# Fitting a nanobody to Parvimonas Cys-tRNA(Pro) deacylase

The site on Cys-tRNA(Pro) deacylase from Parvimonas posed a mixed chemical problem: hydrophobic side chains on a helix and a strand lay beside acidic residues and exposed backbone. A binder had to cover the greasy surface while offering partners to any polar groups it took out of water.

Target sequence: MDRNICFKTLVLEGSDKNHYVCVIPIDKHLDLKKASKCFKLKSIKMILQKELELLTGYVHGGCSPVGMKTKFKTVFDESAKNMEKFLVSAGKVRNSIIVNPIEFACFCDADFADLVVK

Starting nanobody (VHH): QVQLVESGGSLVQPGGSLRLSCAASGRTSSIYSMGWFRQAPGKEREFVAAISLTVDYTNYADSAKGRFTLSRDNTKNTVYLQMNSLKPDDTAVYYCAASRRIIPGPREERYAYWGQGTQVTVSS

In silico complex, binder last:
């Protein structure tokens, strides 16, 4: 599988105590300042693994914007916006899917923004 | 500040056509999508259509599909709404709106900038 199209899903807690989802390239790191600006928050942080499992029902490494019980505001890294396809996790079934990023953003009620450490 | 100026609203007969224009000026680098809402007398303002300025994506309300076409001219920071097969129910003030989102949706609160509106009247 081409790793250039592989994206990972991260769940975060904002300073407002709400939860947010970022989908970024698997080989990149989330820039927390960029993410907080994107969601218009003072700060944002990665949630603890035990909190992630409780909140989502997923185990380590299985998060996806698809199939979450509670819808969280979701943003995809802008590197995806012009791709024909990307690979993302398929939620509870723990399968990856290859989808068009624009179509998937519409499905998730998501947008695109610059999220990664350069 | 982004300023939106609509034009093209007019009185037309049922079955007629109109083309609305919306030109954006000011700090237009802060907007990534533009669209149209409308408000008929006695009704709440409703979404009509919106188009991304950066990716190939257009979103139409059900009432607009098949009759209205939204297009853009990025060199002029302008979007156009071609309205065909107009009905009396299309009578409304049409508002241009702009969003900081690349993927435009129908929710009014996602639009940061609004024009003054242009009146479309379809007589019956």
């Amino acid at each position: 599988m081409d790793r250039n199209i592989c994206f990972k899903t991260l769940v975060l807690e904002g300073s407002d105590k709400n939860h947010y989802v970022c989908v970024i390239p698997i080989d990149k790191h989330l820039d927390l300042k960029k993410a907080s600006k994107c969601f218009k928050l003072k700060s944002i942080k990665m949630i603890l693994q035990k909190e992630l499992e409780l909140l989502t029902g997923y185990v380590h490494g299985g998060c996806s914007p698809v199939g979450m019980k509670t819808k969280f505001k979701t943003v995809f890294d802008e590197s995806a916006k012009n791709m024909e396809k990307f690979l993302v996790s398929a939620g509870k079934v723990r399968n990856s899917i290859i989808v068009n990023p624009i179509e998937f953003a519409c499905f998730c009620d998501a947008d695109f923004a610059d999220l990664v450490v350069k | 500040q982004v300023q939106l100026v609509e034009s093209g609203g007019s009185l037309v007969q049922p079955g007629g056509s109109l083309r609305l224009s919306c030109a954006a000026s000011g700090r237009t680098s802060s907007i990534y999508s533009m669209g149209w809402f409308r408000q008929a007398p006695g009704k709440e303002r409703e979404f009509v259509a919106a188009i991304s300025l950066t990716v190939d994506y257009t979103n139409y309300a059900d009432s607009a599909k098949g009759r209205f076409t939204l297009s853009r001219d990025n060199t002029k920071n302008t979007v156009y709404l071609q309205m065909n097969s107009l009905k009396p129910d299309d009578t409304a003030v049409y508002y241009c709106a702009a969003s900081r989102r690349i993927i435009p949706g129908p929710r009014e609160e996602r639009y940061a900038y609004w024009g003054q509106g242009t009146q479309v009247t379809v007589s019956s």

Every structure and binding verdict here came from computed models, not measurements. Numbering runs sequentially along each chain and follows no antibody scheme.

At the start, the binder's CDR2 lay against target helix residues K81, I102 and C106, while CDR3 followed the target from D109 to F112. Each round was built on the working design, meaning the best so far, and its edits were carried forward only if they improved on it.

## CDR3 and the target strand

Round 1 tried R107S/A112N, at two CDR3 positions with no steady target contact. Predicted binding after the pair was weaker. Neither new residue made a lasting contact, so the contacts did not explain the loss, and neither edit could be blamed alone.

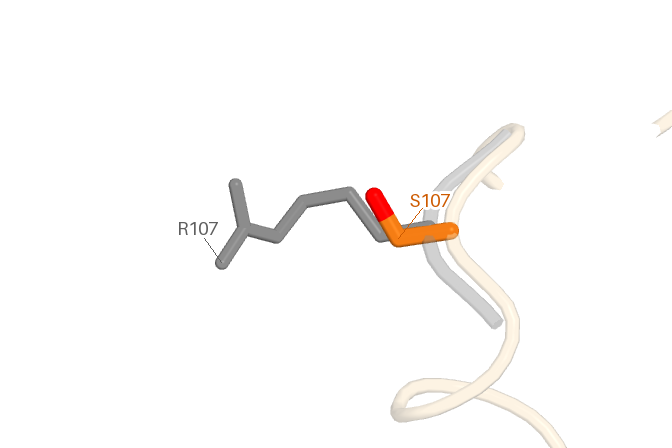
Binder edit R107S is shown with the old side chain gray and the new one orange; target residues, blue in close-ups, are too distant to be drawn here. Each close-up shows one of several predicted models, with close polar atoms joined by dashes; only those that persist from model to model count as bonds in the text.

Round 2 tried I103R. Binder I103 lay against target F112 and made a backbone hydrogen bond to target D111. Relative to the working design, the edit greatly weakened the predicted association. The variant could not be placed reliably on the target, probably because a charged group was costly to bury in such nonpolar surroundings.

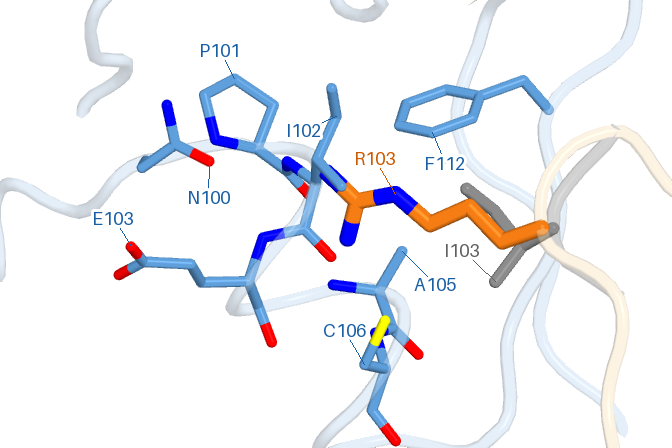
I103R is overlaid on the earlier pose, among target residues including I102, A105, C106 and F112.

Round 3 made I103L, replacing the same isoleucine beside target D111 and F112. Predicted binding went down sharply, and no dependable pose emerged. Leucine matches isoleucine in size and greasiness but branches one carbon farther out, which suggested that shape mattered here as well as hydrophobicity.

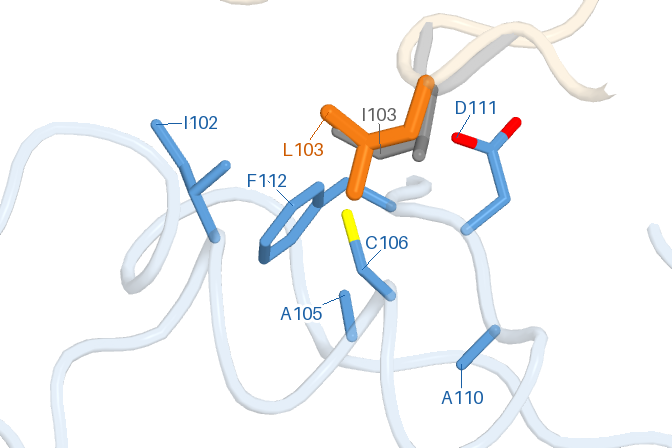
I103L is overlaid on the earlier pose, near target I102, A105, C106, D111 and F112.

Round 4 tried I103M/G105S, changing that isoleucine on target F112 together with a glycine that had no steady partner. Predicted binding after these edits was stronger, and both entered the working design.

Binder M103 kept the backbone bond to target D111 and the contact with F112, and also reached target I102, A105 and C106 on the helix. Binder S105 found no regular partner. The flexible, unbranched methionine plausibly filled the space between helix and strand better, although an effect of serine on the loop could not be separated out. In this model, binder R101 and R107 also formed salt bridges with target D109.

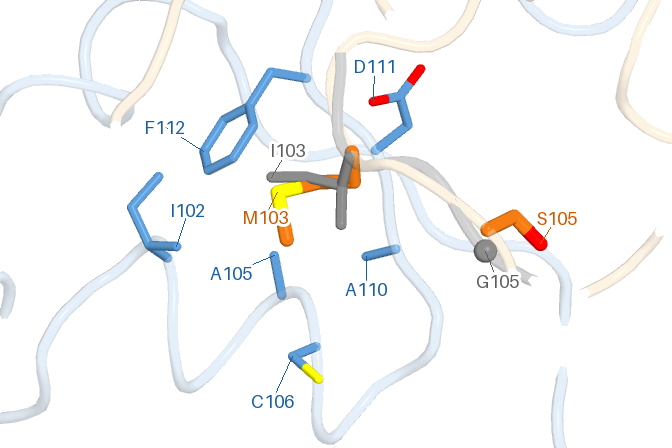
I103M/G105S is shown with target I102, A105, C106, A110, D111 and F112.

## The helix face, from CDR2 and CDR3

Round 5 made V55T in CDR2, where the valine rested on target K81 and I102. Compared with the working design, this greatly weakened the modelled association and left no trustworthy pose. Threonine has nearly the shape of valine but trades a methyl for a hydroxyl, which likely suited neither the target isoleucine nor the lysine's hydrocarbon stem.

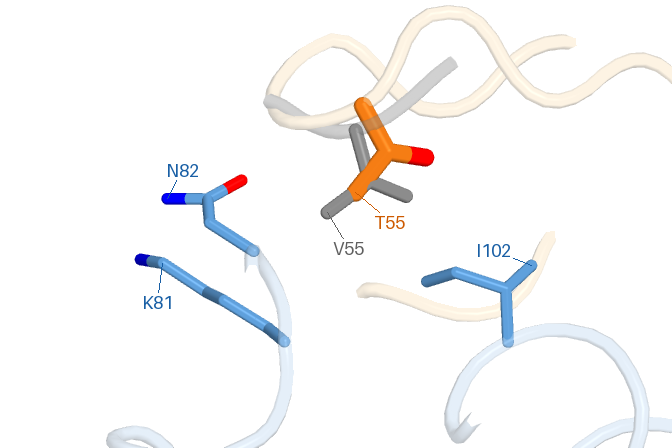
V55T is superimposed on the earlier pose beside target K81, N82 and I102.

Round 6 tried M103L, at the methionine spanning target I102, A105, C106 and F112. Computed binding fell steeply, and the binder's placement became uncertain. Leucine had now fared badly with either glycine or serine at binder position 105, supporting the idea that its forked end fitted poorly.

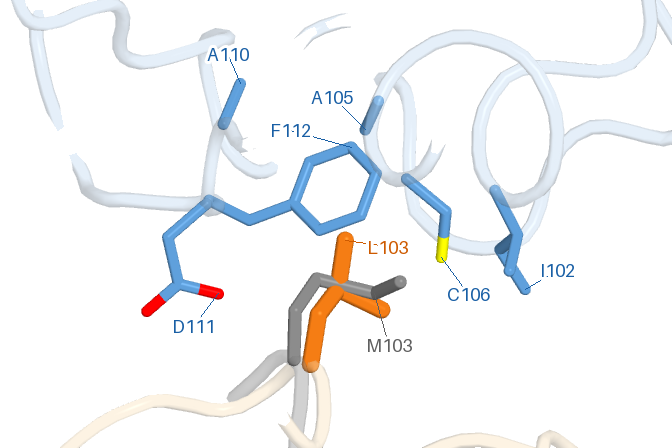
M103L is shown with target I102, A105, C106, A110, D111 and F112.

Round 7 brought T54P/Y57W to CDR2. Binder T54 only grazed target N82, while Y57 leaned on target I102 and C106. Binding after the pair was predicted to be far weaker, with no reliable arrangement of the complex. Proline may have distorted the loop, or tryptophan may have been too bulky for the helix face; the round could not distinguish these.

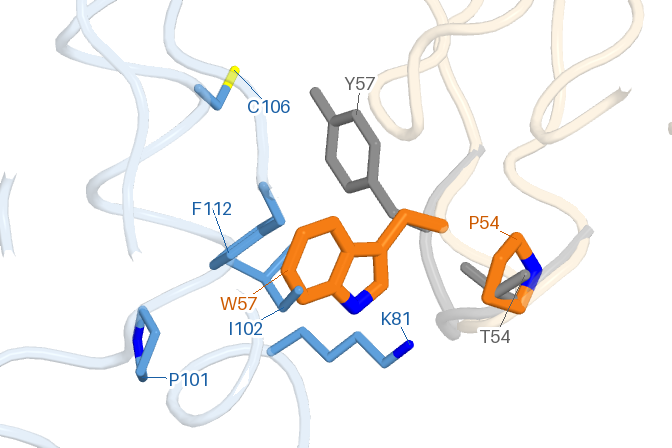
T54P/Y57W is laid onto the earlier pose with target K81, P101, I102, C106 and F112.

Round 8 tried M103Y/R107S. The methionine sat between the target's helix and strand, and the arginine paired with target D109. Against the working design, the edits severely weakened the predicted association, and no convincing pose remained. A rigid aromatic ring may not have fitted where methionine did, and serine could not replace a salt bridge. Either or both could have been responsible.

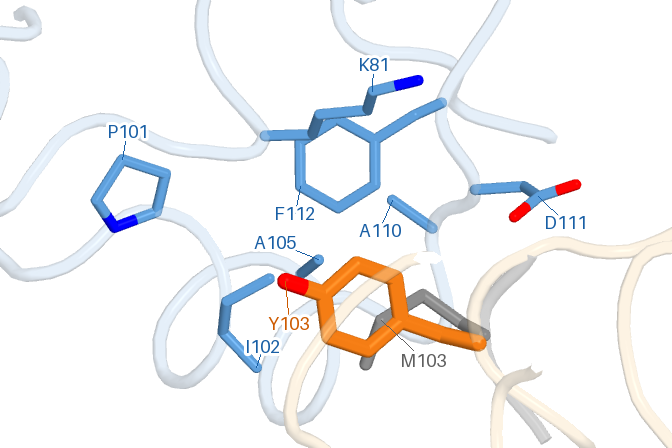
M103Y is overlaid on the earlier pose, among target residues including K81, I102, A105 and F112.

## The acidic patch and the CDR2 contact

Round 9 made R101H in CDR3. Binder R101 formed a salt bridge with target D109 and lay along D111. Predicted binding dropped a long way. Histidine still touched target D111 and hydrogen-bonded to it, but the bridge to D109 was gone. A short, mostly neutral side chain apparently could not stand in for arginine beside these aspartates.

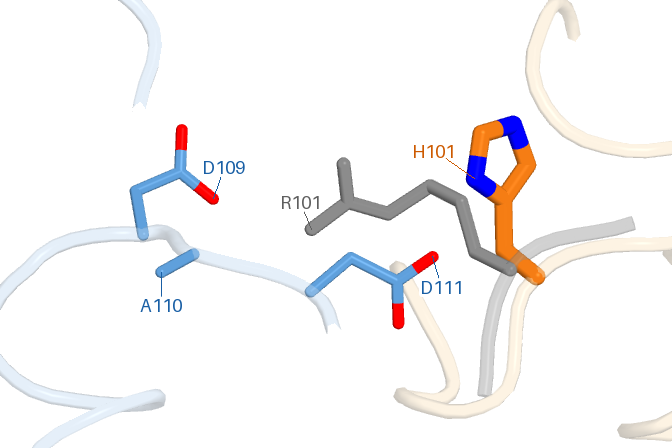
R101H is shown beside target D109, A110 and D111.

Round 10 tried V55R, at the CDR2 valine touching target K81 and I102. Modelled binding after the edit was much weaker, and the binder had no well-defined position. A long cation beside the target lysine could have brought both crowding and repulsion. As with threonine, the result pointed to a preference for a compact nonpolar group.

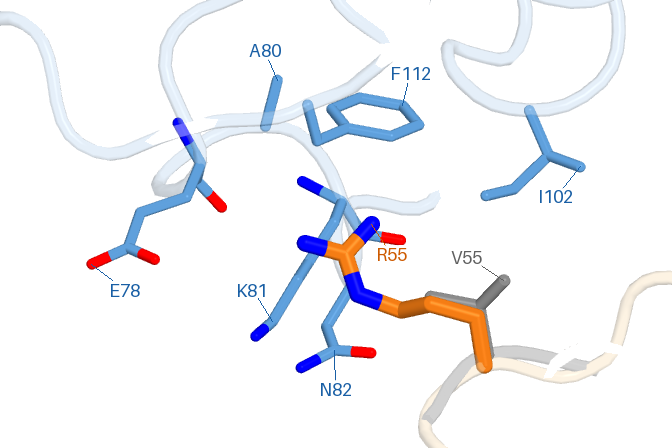
V55R is superimposed on the earlier pose near target E78, K81, N82, I102 and F112.

Round 11 tried R101A/R107Y. Both arginines bridged to target D109, and R101 also contacted target D111. Relative to the working design, the pair greatly weakened the computed association. Alanine merely brushed D111, and tyrosine scarcely reached D109. Losing both charge pairs was the likely cause, though the share of each edit was unknown.

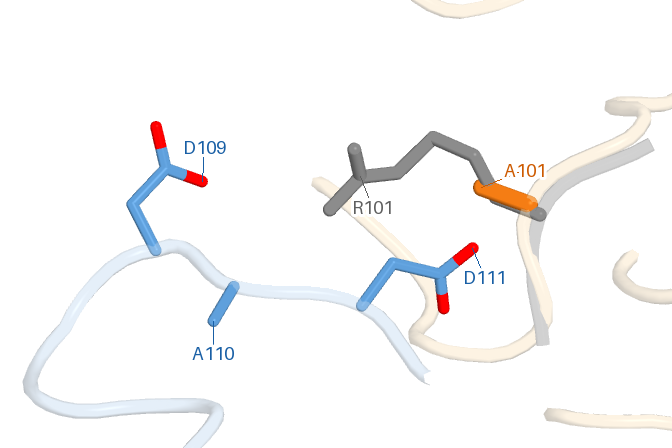
R101A is shown beside target D109, A110 and D111.

Round 12 made R101K, again replacing the arginine that engaged target D109 and D111. Predicted binding went down heavily. Lysine stayed against D111 but made no salt bridge to D109. Positive charge alone therefore seemed insufficient, and the position probably relied on arginine's longer reach and broad, hydrogen-bonding guanidinium group.

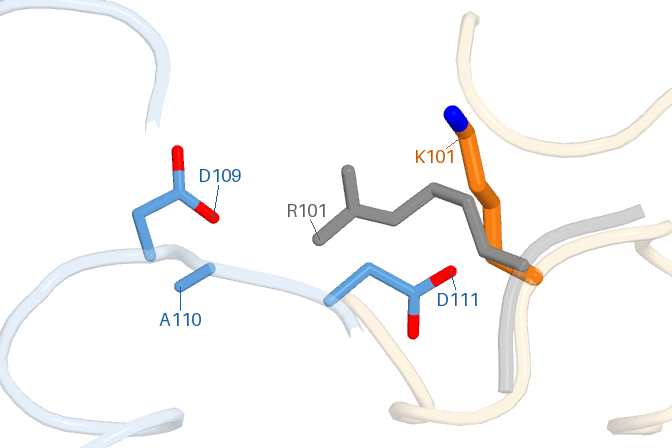
R101K is shown with target D109, A110 and D111.

Round 13 tried V55P, at the CDR2 contact with target K81 and I102. Expected binding afterward was far weaker, and the model settled on no credible pose. Proline is small and nonpolar, but its ring restricts the backbone and removes the amide hydrogen. The contact may have needed valine's shape and loop geometry along with its hydrophobicity.

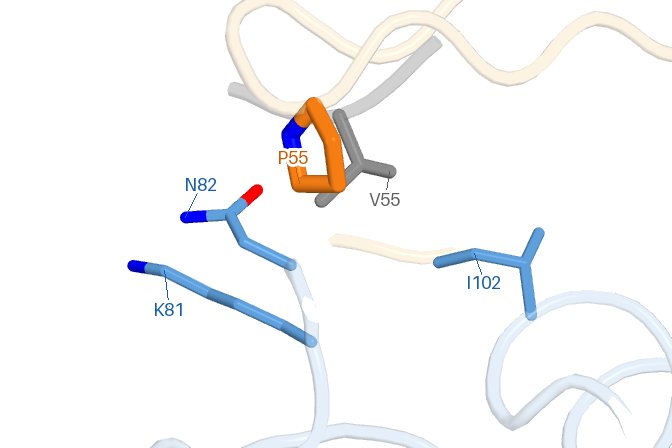
V55P is laid onto the earlier pose beside target K81, N82 and I102.

## Along the CDR3 loop

Round 14 made P104A, at a proline next to binder M103 with no steady target contact. Relative to the working design, the edit strengthened the predicted association, and it was kept. Alanine made no lasting contact either, but binder R100 no longer sat close to the like-charged target K40. Freeing the backbone may have let the loop ease that repulsion, although this explanation was indirect.

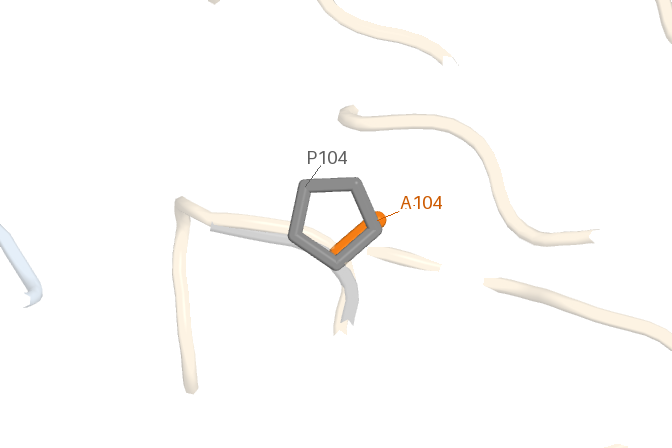
P104A is shown with no target residue near enough to draw.

Round 15 tried R101L. In the updated working design, binder R101 hydrogen-bonded to the backbone of target A110 and rested against D111. Computed binding fell sharply, leaving no reliable pose. Leucine offered neither a side-chain hydrogen bond nor a charge, and its result fitted the earlier signs that this patch preferred arginine's reach and polar tip.

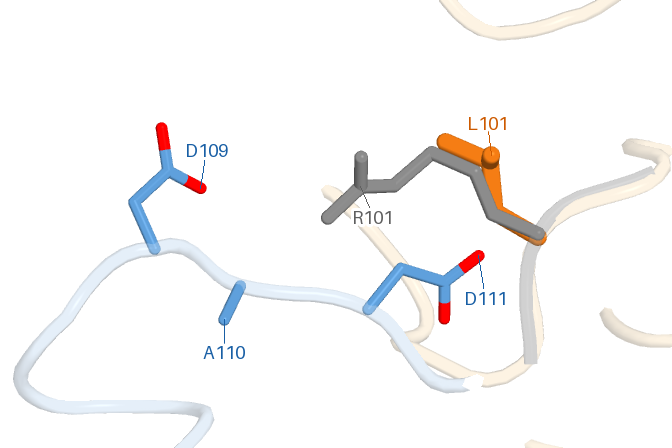
R101L is overlaid on the earlier pose with target D109, A110 and D111.

Round 16 tried I102Y/R110K. The binder's own I102 made a backbone hydrogen bond to target D111 and touched F112, while binder R110 formed a salt bridge with target D109. Predicted binding after the pair was far weaker.

Tyrosine kept the isoleucine's contacts and added a hydrogen bond to target E78 and contact with target K81. Lysine, however, had no steady partner, and binder R101 lost its bond to the target A110 backbone. The losses at the acidic loop may have outweighed the new contacts, but neither edit was tested alone.

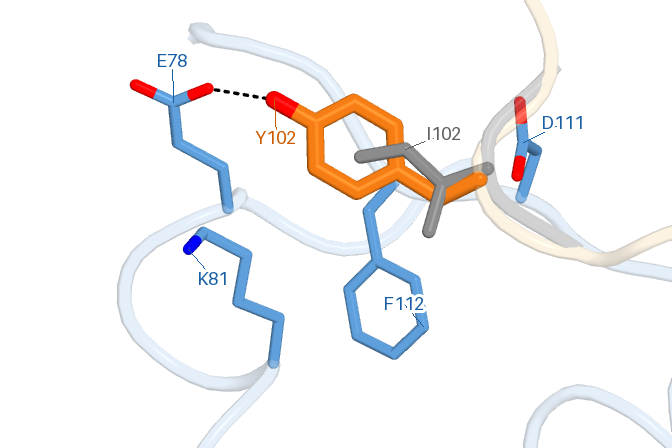
Binder edit I102Y is shown with target E78, K81, D111 and F112.

## The interface as a whole

The best design carried I103M/P104A/G105S. Its predicted binding was far better than that of the starting nanobody, and its interface was modelled with moderate confidence.

Final sequence: QVQLVESGGSLVQPGGSLRLSCAASGRTSSIYSMGWFRQAPGKEREFVAAISLTVDYTNYADSAKGRFTLSRDNTKNTVYLQMNSLKPDDTAVYYCAASRRIMASPREERYAYWGQGTQVTVSS

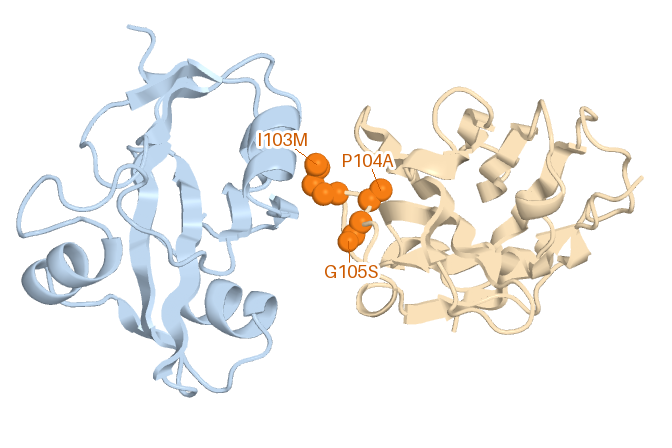
The whole final complex is shown with the target pale blue, the binder pale orange and the side chains that differ from the start as orange spheres.

The predictions favored a binder whose I102 and M103 held target D111 through backbone hydrogen bonds and covered target F112, with the flexible methionine extending to the helix. In CDR2, they favored a compact, nonpolar valine at 55 against target K81 and I102, alongside the aromatic Y57 on target I102 and C106. At the acidic loop they favored arginines, with binder R101 bonding to the target A110 backbone and binder R107 and R110 pairing with target D109. Alanine was preferred to proline at binder position 104, despite having no steady contact.

The clearest things to avoid were leucine or arginine at binder position 103, a polar residue or proline at 55, and replacement of R101, even by lysine. The evidence for binder Y57, I102, S105, R107 and R110 was less direct, because they changed only in paired edits. Overall, the predictions favored closely fitted hydrophobic shapes bordered by arginines, and often penalized substitutions that looked conservative.